Biochemist: The site has a phenylalanine wedged in sequence between two arginines, on a loop beside a largely helical surface. The protein is inosine-5'-monophosphate dehydrogenase, or possibly one domain of it.

Target: MLIHQILKDKDLEGVATVKPGSKVADAAQLLSDKKIGAVIVSNDGVHPAGILSERDIVSELGKVGTGCLDQPVDDLMTEKLITCAPGDRAIQVLQTMTEGRFRHMPVMEGDEMVGLVSIGDVVKARLEELSQQADALKNMIMGY

Starting binder, 70 residues: GRRRRRRRRRRRALRIAEAAEEKFERAYEKIMSLLDDGDDDDGNDEIASLVMEMELYMQINELEALAALQ

Structural biologist: That is the target's F102, between R101 and R103. Two binder helices lie across the site, reaching from that loop past V123, L127 and L130 to I141. Every structure and binding effect here is a computer prediction, with nothing measured.

Biochemist: Does changing the binder's D to E at position 41 weaken or strengthen binding?

Structural biologist: Neither; predicted binding is steady. This loop residue keeps its backbone hydrogen bond to the target's R101, and the longer acid adds a salt bridge to the target's R55. That brings no evident benefit, so the starting design remains the running best.

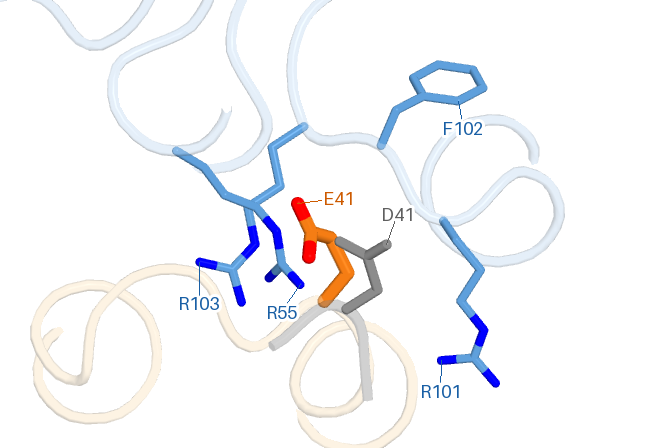
D to E at position 41 near the target's R55 and R101, with the old side chain gray, the new one orange and target residues blue. Dashes in these pictures mark polar contacts in a single prediction; the text goes by what most predictions agree on, which may be fewer bonds.

Biochemist: True or false: R to W at position 10, with E to D at position 55, would cost some binding.

Structural biologist: True, binding is predicted to drop. In the first helix, W10 adds contact with the target's I141 and Y144, but the binder's L14 loses M142. In the second, D55 retains the salt bridge to the target's R126. Either the bulky ring or the shorter acid could be responsible.

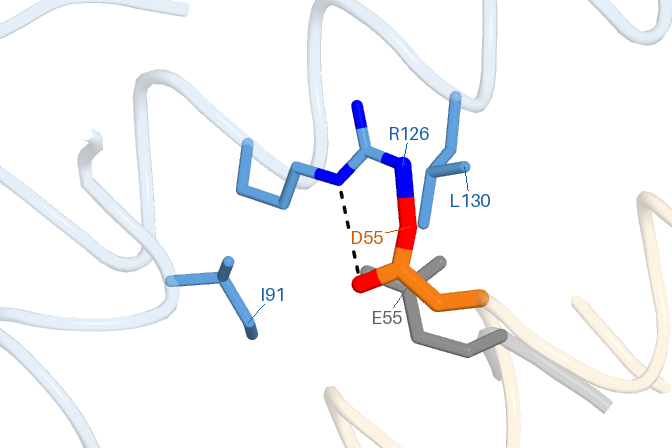
E to D at position 55, with the target's R126 and L130.

Biochemist: I need a binder at least as good as the running best. Does D to E at position 39, with D to A at position 42, clear that bar?

Structural biologist: Yes, it matches it in the prediction, without replacing it. Before and after, position 39 only grazes the target's R55 and R103, and position 42 its R101, which probably explains the tolerance.

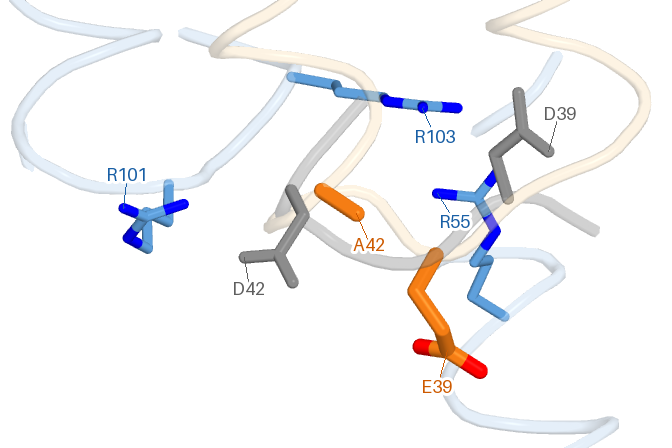
D to E at position 39 and D to A at position 42, with the target's R55, R101 and R103.

Biochemist: What do I to A at position 31 and M to K at position 58 do to binding?

Structural biologist: They weaken it greatly in the model. I31 rests against the target's V123, whereas alanine touches L127. M58 spans the target's L130, Q133, A134 and L137; lysine keeps only Q133. The binder shifts and loses contacts at I141. Lost hydrophobic bulk and a new charge are both plausible causes.

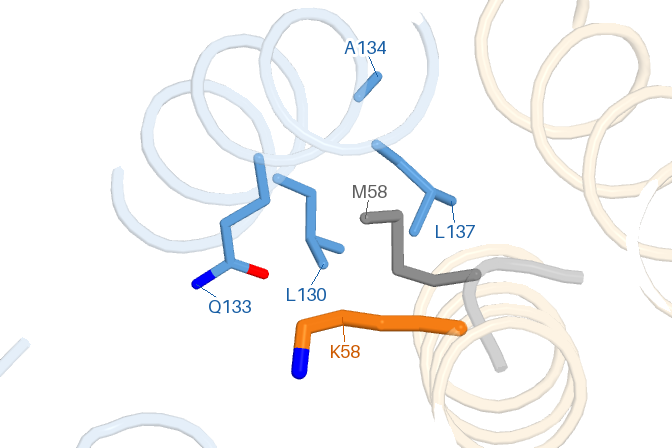
M to K at position 58, with the target's L130, Q133, A134 and L137.

Biochemist: True or false: D to E at position 45, with M to Q at position 58, would cost binding.

Structural biologist: False; it gains predicted binding and becomes the running best. E45 keeps the salt bridge to the target's R101, and its extra methylene brings it against T98. Q58 touches only L130, so methionine's broad contact appears dispensable. Neither change can take the credit alone, and both carry forward.

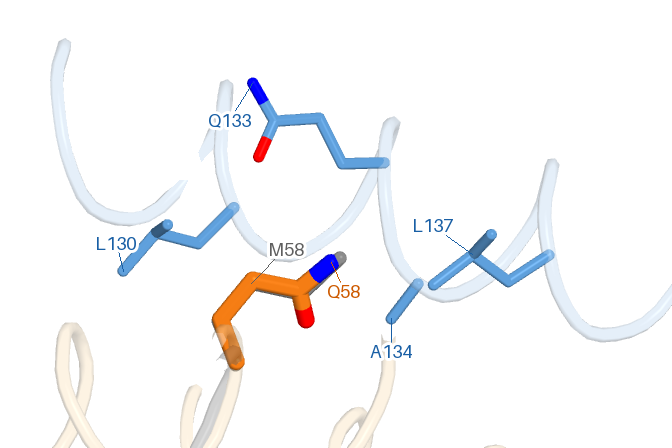
M to Q at position 58, with the target's L130, Q133, A134 and L137.

Biochemist: Is a variant with A to M at position 17 and N to Q at position 44 at least as good as that?

Structural biologist: No, it is predicted to fall short. A17 touches the target's K138; methionine also reaches L137 and I141, but the binder's A13 loses I141. Q44 keeps asparagine's hydrogen bonds to the backbone of the target's M97 and F102 while losing the one to R103. This pair alone cannot show which matters.

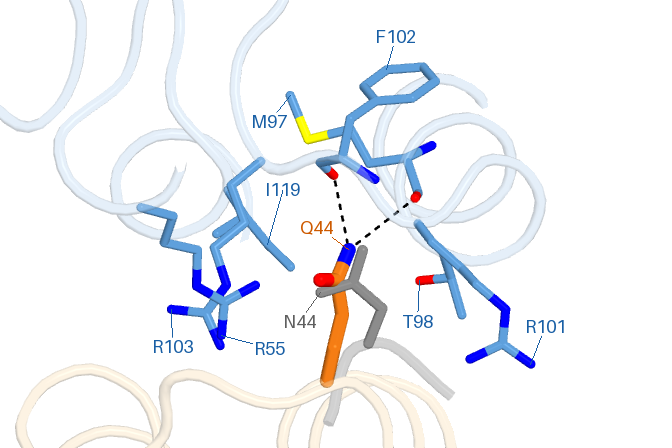
N to Q at position 44, with the target's M97, F102 and R103.

Biochemist: Does E to P at position 45 weaken or strengthen binding?

Structural biologist: It weakens predicted binding severely, and the binder can no longer be placed reliably. Proline cannot supply glutamate's salt bridge to the target's R101, and it lacks a backbone amide hydrogen, so it may also disturb the second helix near its start.

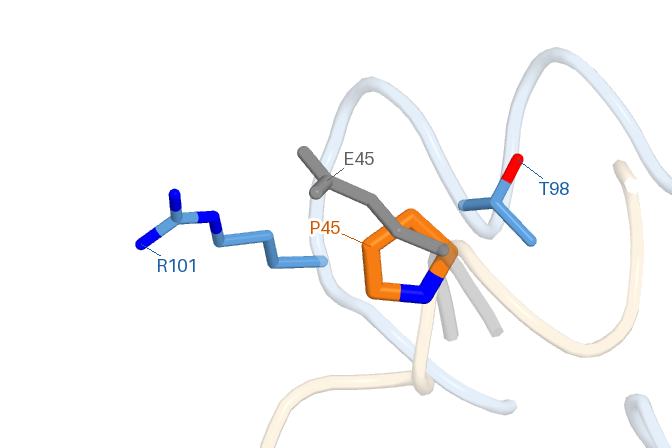
E to P at position 45, with the target's T98 and R101.

Biochemist: True or false: A to M at position 17, by itself, would cost binding.

Structural biologist: True, the model shows a loss. Position 17 trades the target's K138 for L137, while the binder's A13 loses I141 and its F24 loses L130. I infer that a large side chain here changes how the first helix sits.

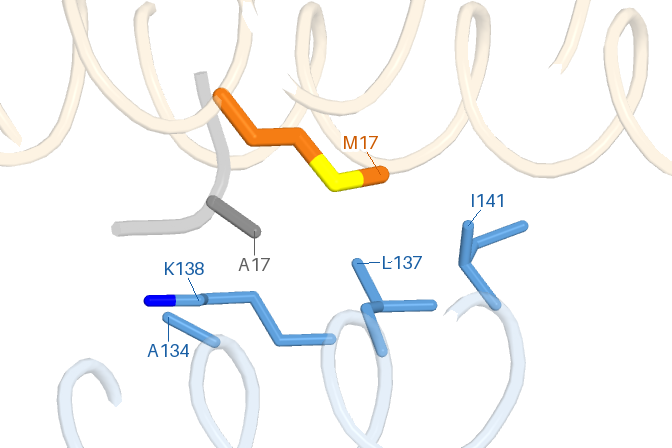
A to M at position 17, with the target's L137, K138 and I141.

Biochemist: Would E to Y at position 21, with N to Q at position 44, hold up against the running best?

Structural biologist: No, the prediction puts it far below. E21, in the first helix, forms a salt bridge with the target's K138, despite lying near the like-charged D135. Tyrosine gives up that bridge and merely brushes D135. Q44 again lacks the hydrogen bond to R103, so two polar links go together.

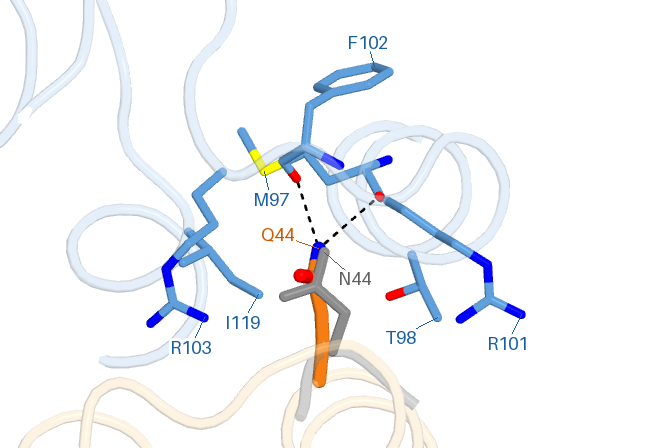
N to Q at position 44, with the target's M97, F102, R103 and I119.

Biochemist: Which way does E to K at position 55 move binding?

Structural biologist: Sharply down in the prediction, with no trustworthy binding arrangement. The binder's E55 lies against the target's R126 and pairs with its charge. Lysine would put positive beside positive, so repulsion is a likely cause.

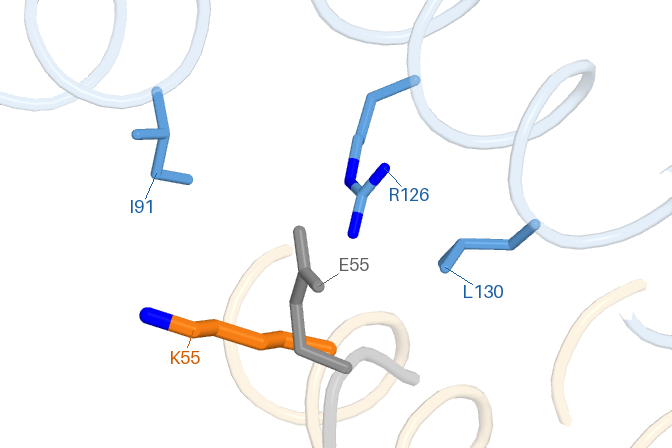
E to K at position 55, laid onto the earlier design's pose, with the target's R126 and L130.

Biochemist: True or false: E to P at position 18, with D to N at position 41, would cost binding.

Structural biologist: True, the predicted loss is large, and the model cannot settle where the binder sits. E18 has little contact with the target's K138, but proline could kink the first helix. Neutral N41 cannot keep the salt bridge that D41 makes to the target's R101 in the running best. Either could contribute.

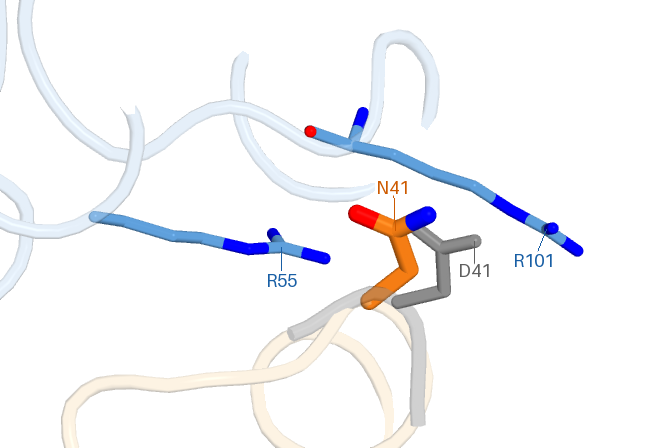
D to N at position 41, with the target's R55 and R101.

Biochemist: Does E to M at position 62 meet the standard of the running best?

Structural biologist: Yes, it is predicted to match it, and the running best stays. Both side chains lie against the target's L137 from the second helix, suggesting that their carbon chains matter more than charge. The binder's Q58 gains hydrogen bonds to Q133 and the L130 backbone, to no clear advantage.

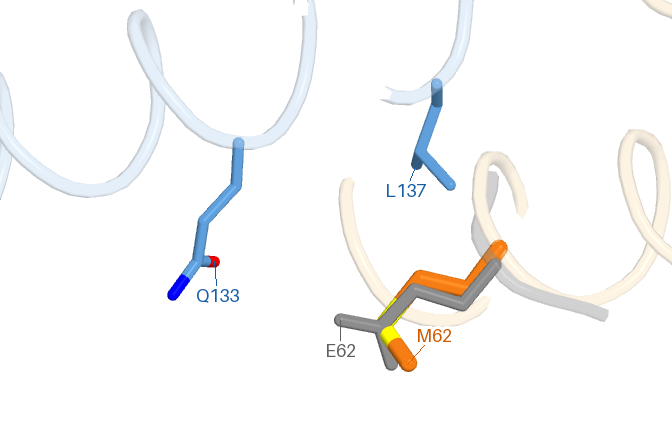
E to M at position 62, with the target's Q133 and L137.

Biochemist: Does A to L at position 48 weaken or strengthen binding?

Structural biologist: It strengthens predicted binding. From the second helix, alanine reaches only the target's T98. Leucine covers L94, Q95 and T98, and the binder's M52 now meets I91. It appears to fill spare room on a partly hydrophobic patch. L48 joins E45 and Q58 in the new running best.

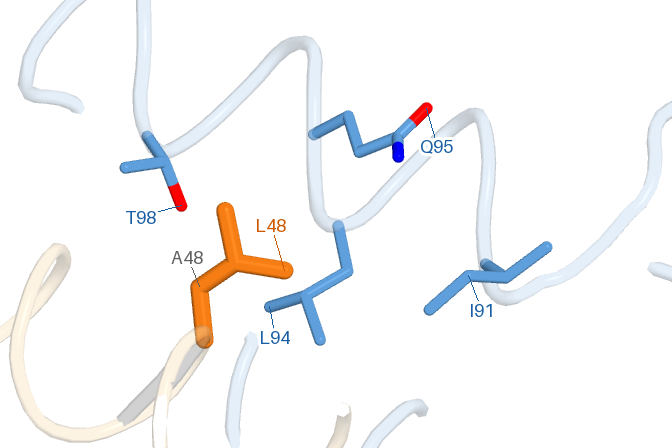
A to L at position 48, with the target's I91, L94, Q95 and T98.

Biochemist: True or false: R to Q at position 10, with D to G at position 39, would cost binding.

Structural biologist: False; predicted binding is retained, though neither change is kept. Q10 loses arginine's hydrogen bond to the backbone of the target's I141, and position 39 goes from skimming the target's R103 to skimming R55. Both positions seem peripheral.

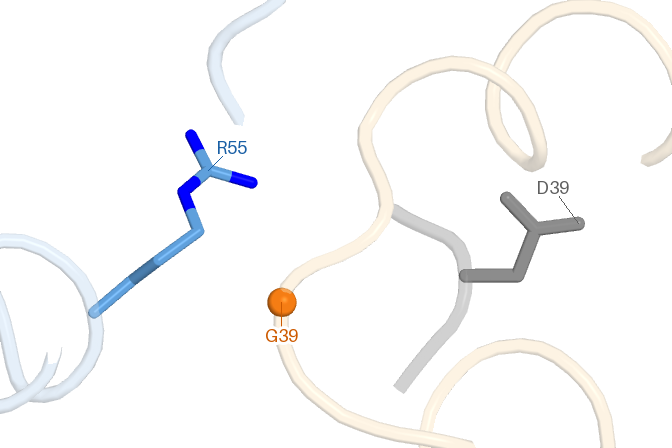
D to G at position 39, with the old binder laid onto the new pose and the target's R55 drawn.

Biochemist: With L48 present, does E to Y at position 21, with N to Q at position 44, reach the bar?

Structural biologist: No, it falls short in the model. Here Y21 sits against the target's A134 and D135 and hydrogen bonds to both. Yet the K138 salt bridge is gone again, as is position 44's bond to R103, and the new contacts apparently do not compensate.

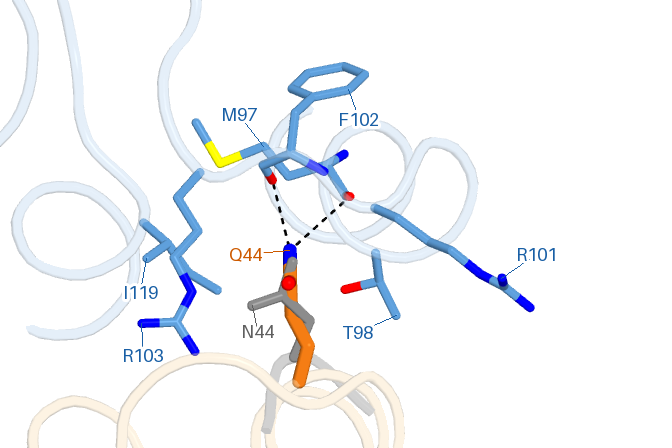
N to Q at position 44, with the target's M97, T98, F102 and R103.

Biochemist: Do N to Q at position 44 and M to F at position 54 help or hurt?

Structural biologist: They hurt predicted binding. Q44 again gives up the bond to the target's R103. M54 lies against the target's L127, whereas phenylalanine meets L130, and the binder's F24 moves from L130 to L127. The rigid ring may fit between the helices less well than flexible methionine.

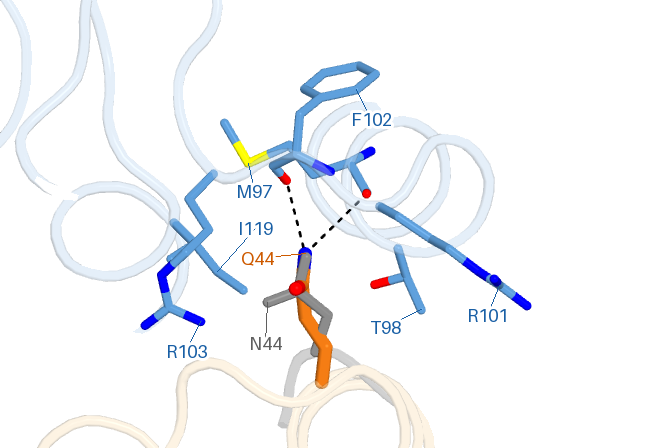
N to Q at position 44, with the target's F102, R103 and I119.

Biochemist: True or false: A to M at position 17 would cost binding now that L48 is present.

Structural biologist: True, the computed binding falls. Methionine extends from the target's K138 to L137 and I141, but once more the binder's A13 loses I141 and its F24 loses L130. The recurring pattern suggests that bulk here displaces neighboring contacts.

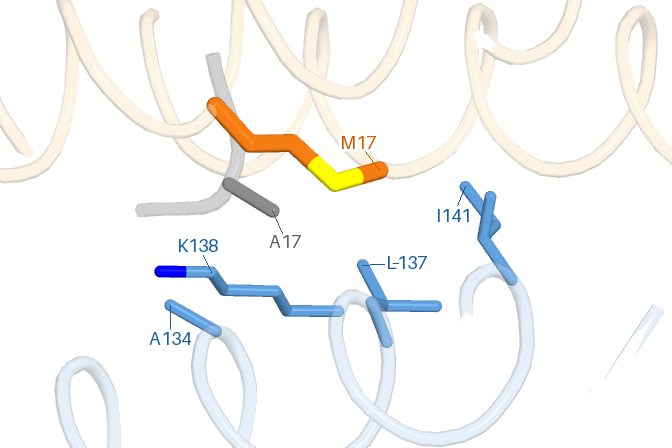
A to M at position 17, with the target's L137, K138 and I141.

Biochemist: Does N to Q at position 44, alone, measure up to the running best?

Structural biologist: Yes, it matches it in the prediction, though N44 stays. Glutamine keeps the bonds to the target's M97 and F102 backbone and the contacts with T98 and I119. The R103 bond therefore seems expendable, which points to Y21, F54 and M17 as the likelier liabilities in the earlier pairs.

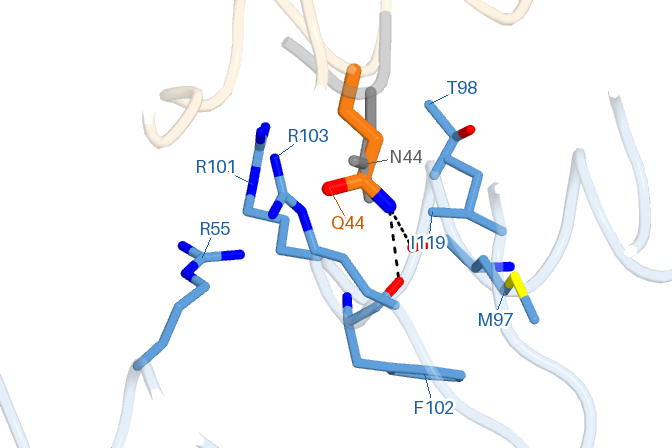
N to Q at position 44, with the target's M97, T98, F102, R103 and I119.

Biochemist: Which design comes out best overall?

Structural biologist: The one with D to E at position 45, A to L at position 48 and M to Q at position 58. Its interface is modelled confidently, and it is predicted to bind far better than the start.

Final binder: GRRRRRRRRRRRALRIAEAAEEKFERAYEKIMSLLDDGDDDDGNEEILSLVMEMELYQQINELEALAALQ

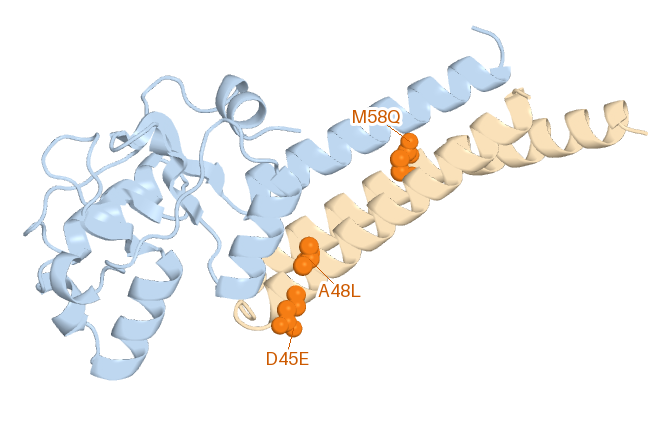
The whole final complex, with the target pale blue, the binder pale orange and side chains that differ from the start as orange spheres.

Biochemist: So what does this target want from a binder?

Structural biologist: The predictions favor a hydrophobic center flanked by acids. Leucine at binder position 48 covers the target's L94, Q95 and T98, while the binder's I31, V51 and M54 meet V123 and L127. Glutamates at 55 and 21 pair with the target's R126 and K138, and the one at 45 lies against T98 near R101. Position 44 suits either amide, bonded to the backbone of the target's M97 and F102. Position 17 does better small, 58 accommodates neutral glutamine, and 39, 42 and 62 tolerate the changes tried.

The predictions argue against lysine at 55, methionine at 17 and proline at 45. From paired changes only, they also caution against proline at 18, aromatic rings at 21 or 54, alanine at 31 and lysine at 58.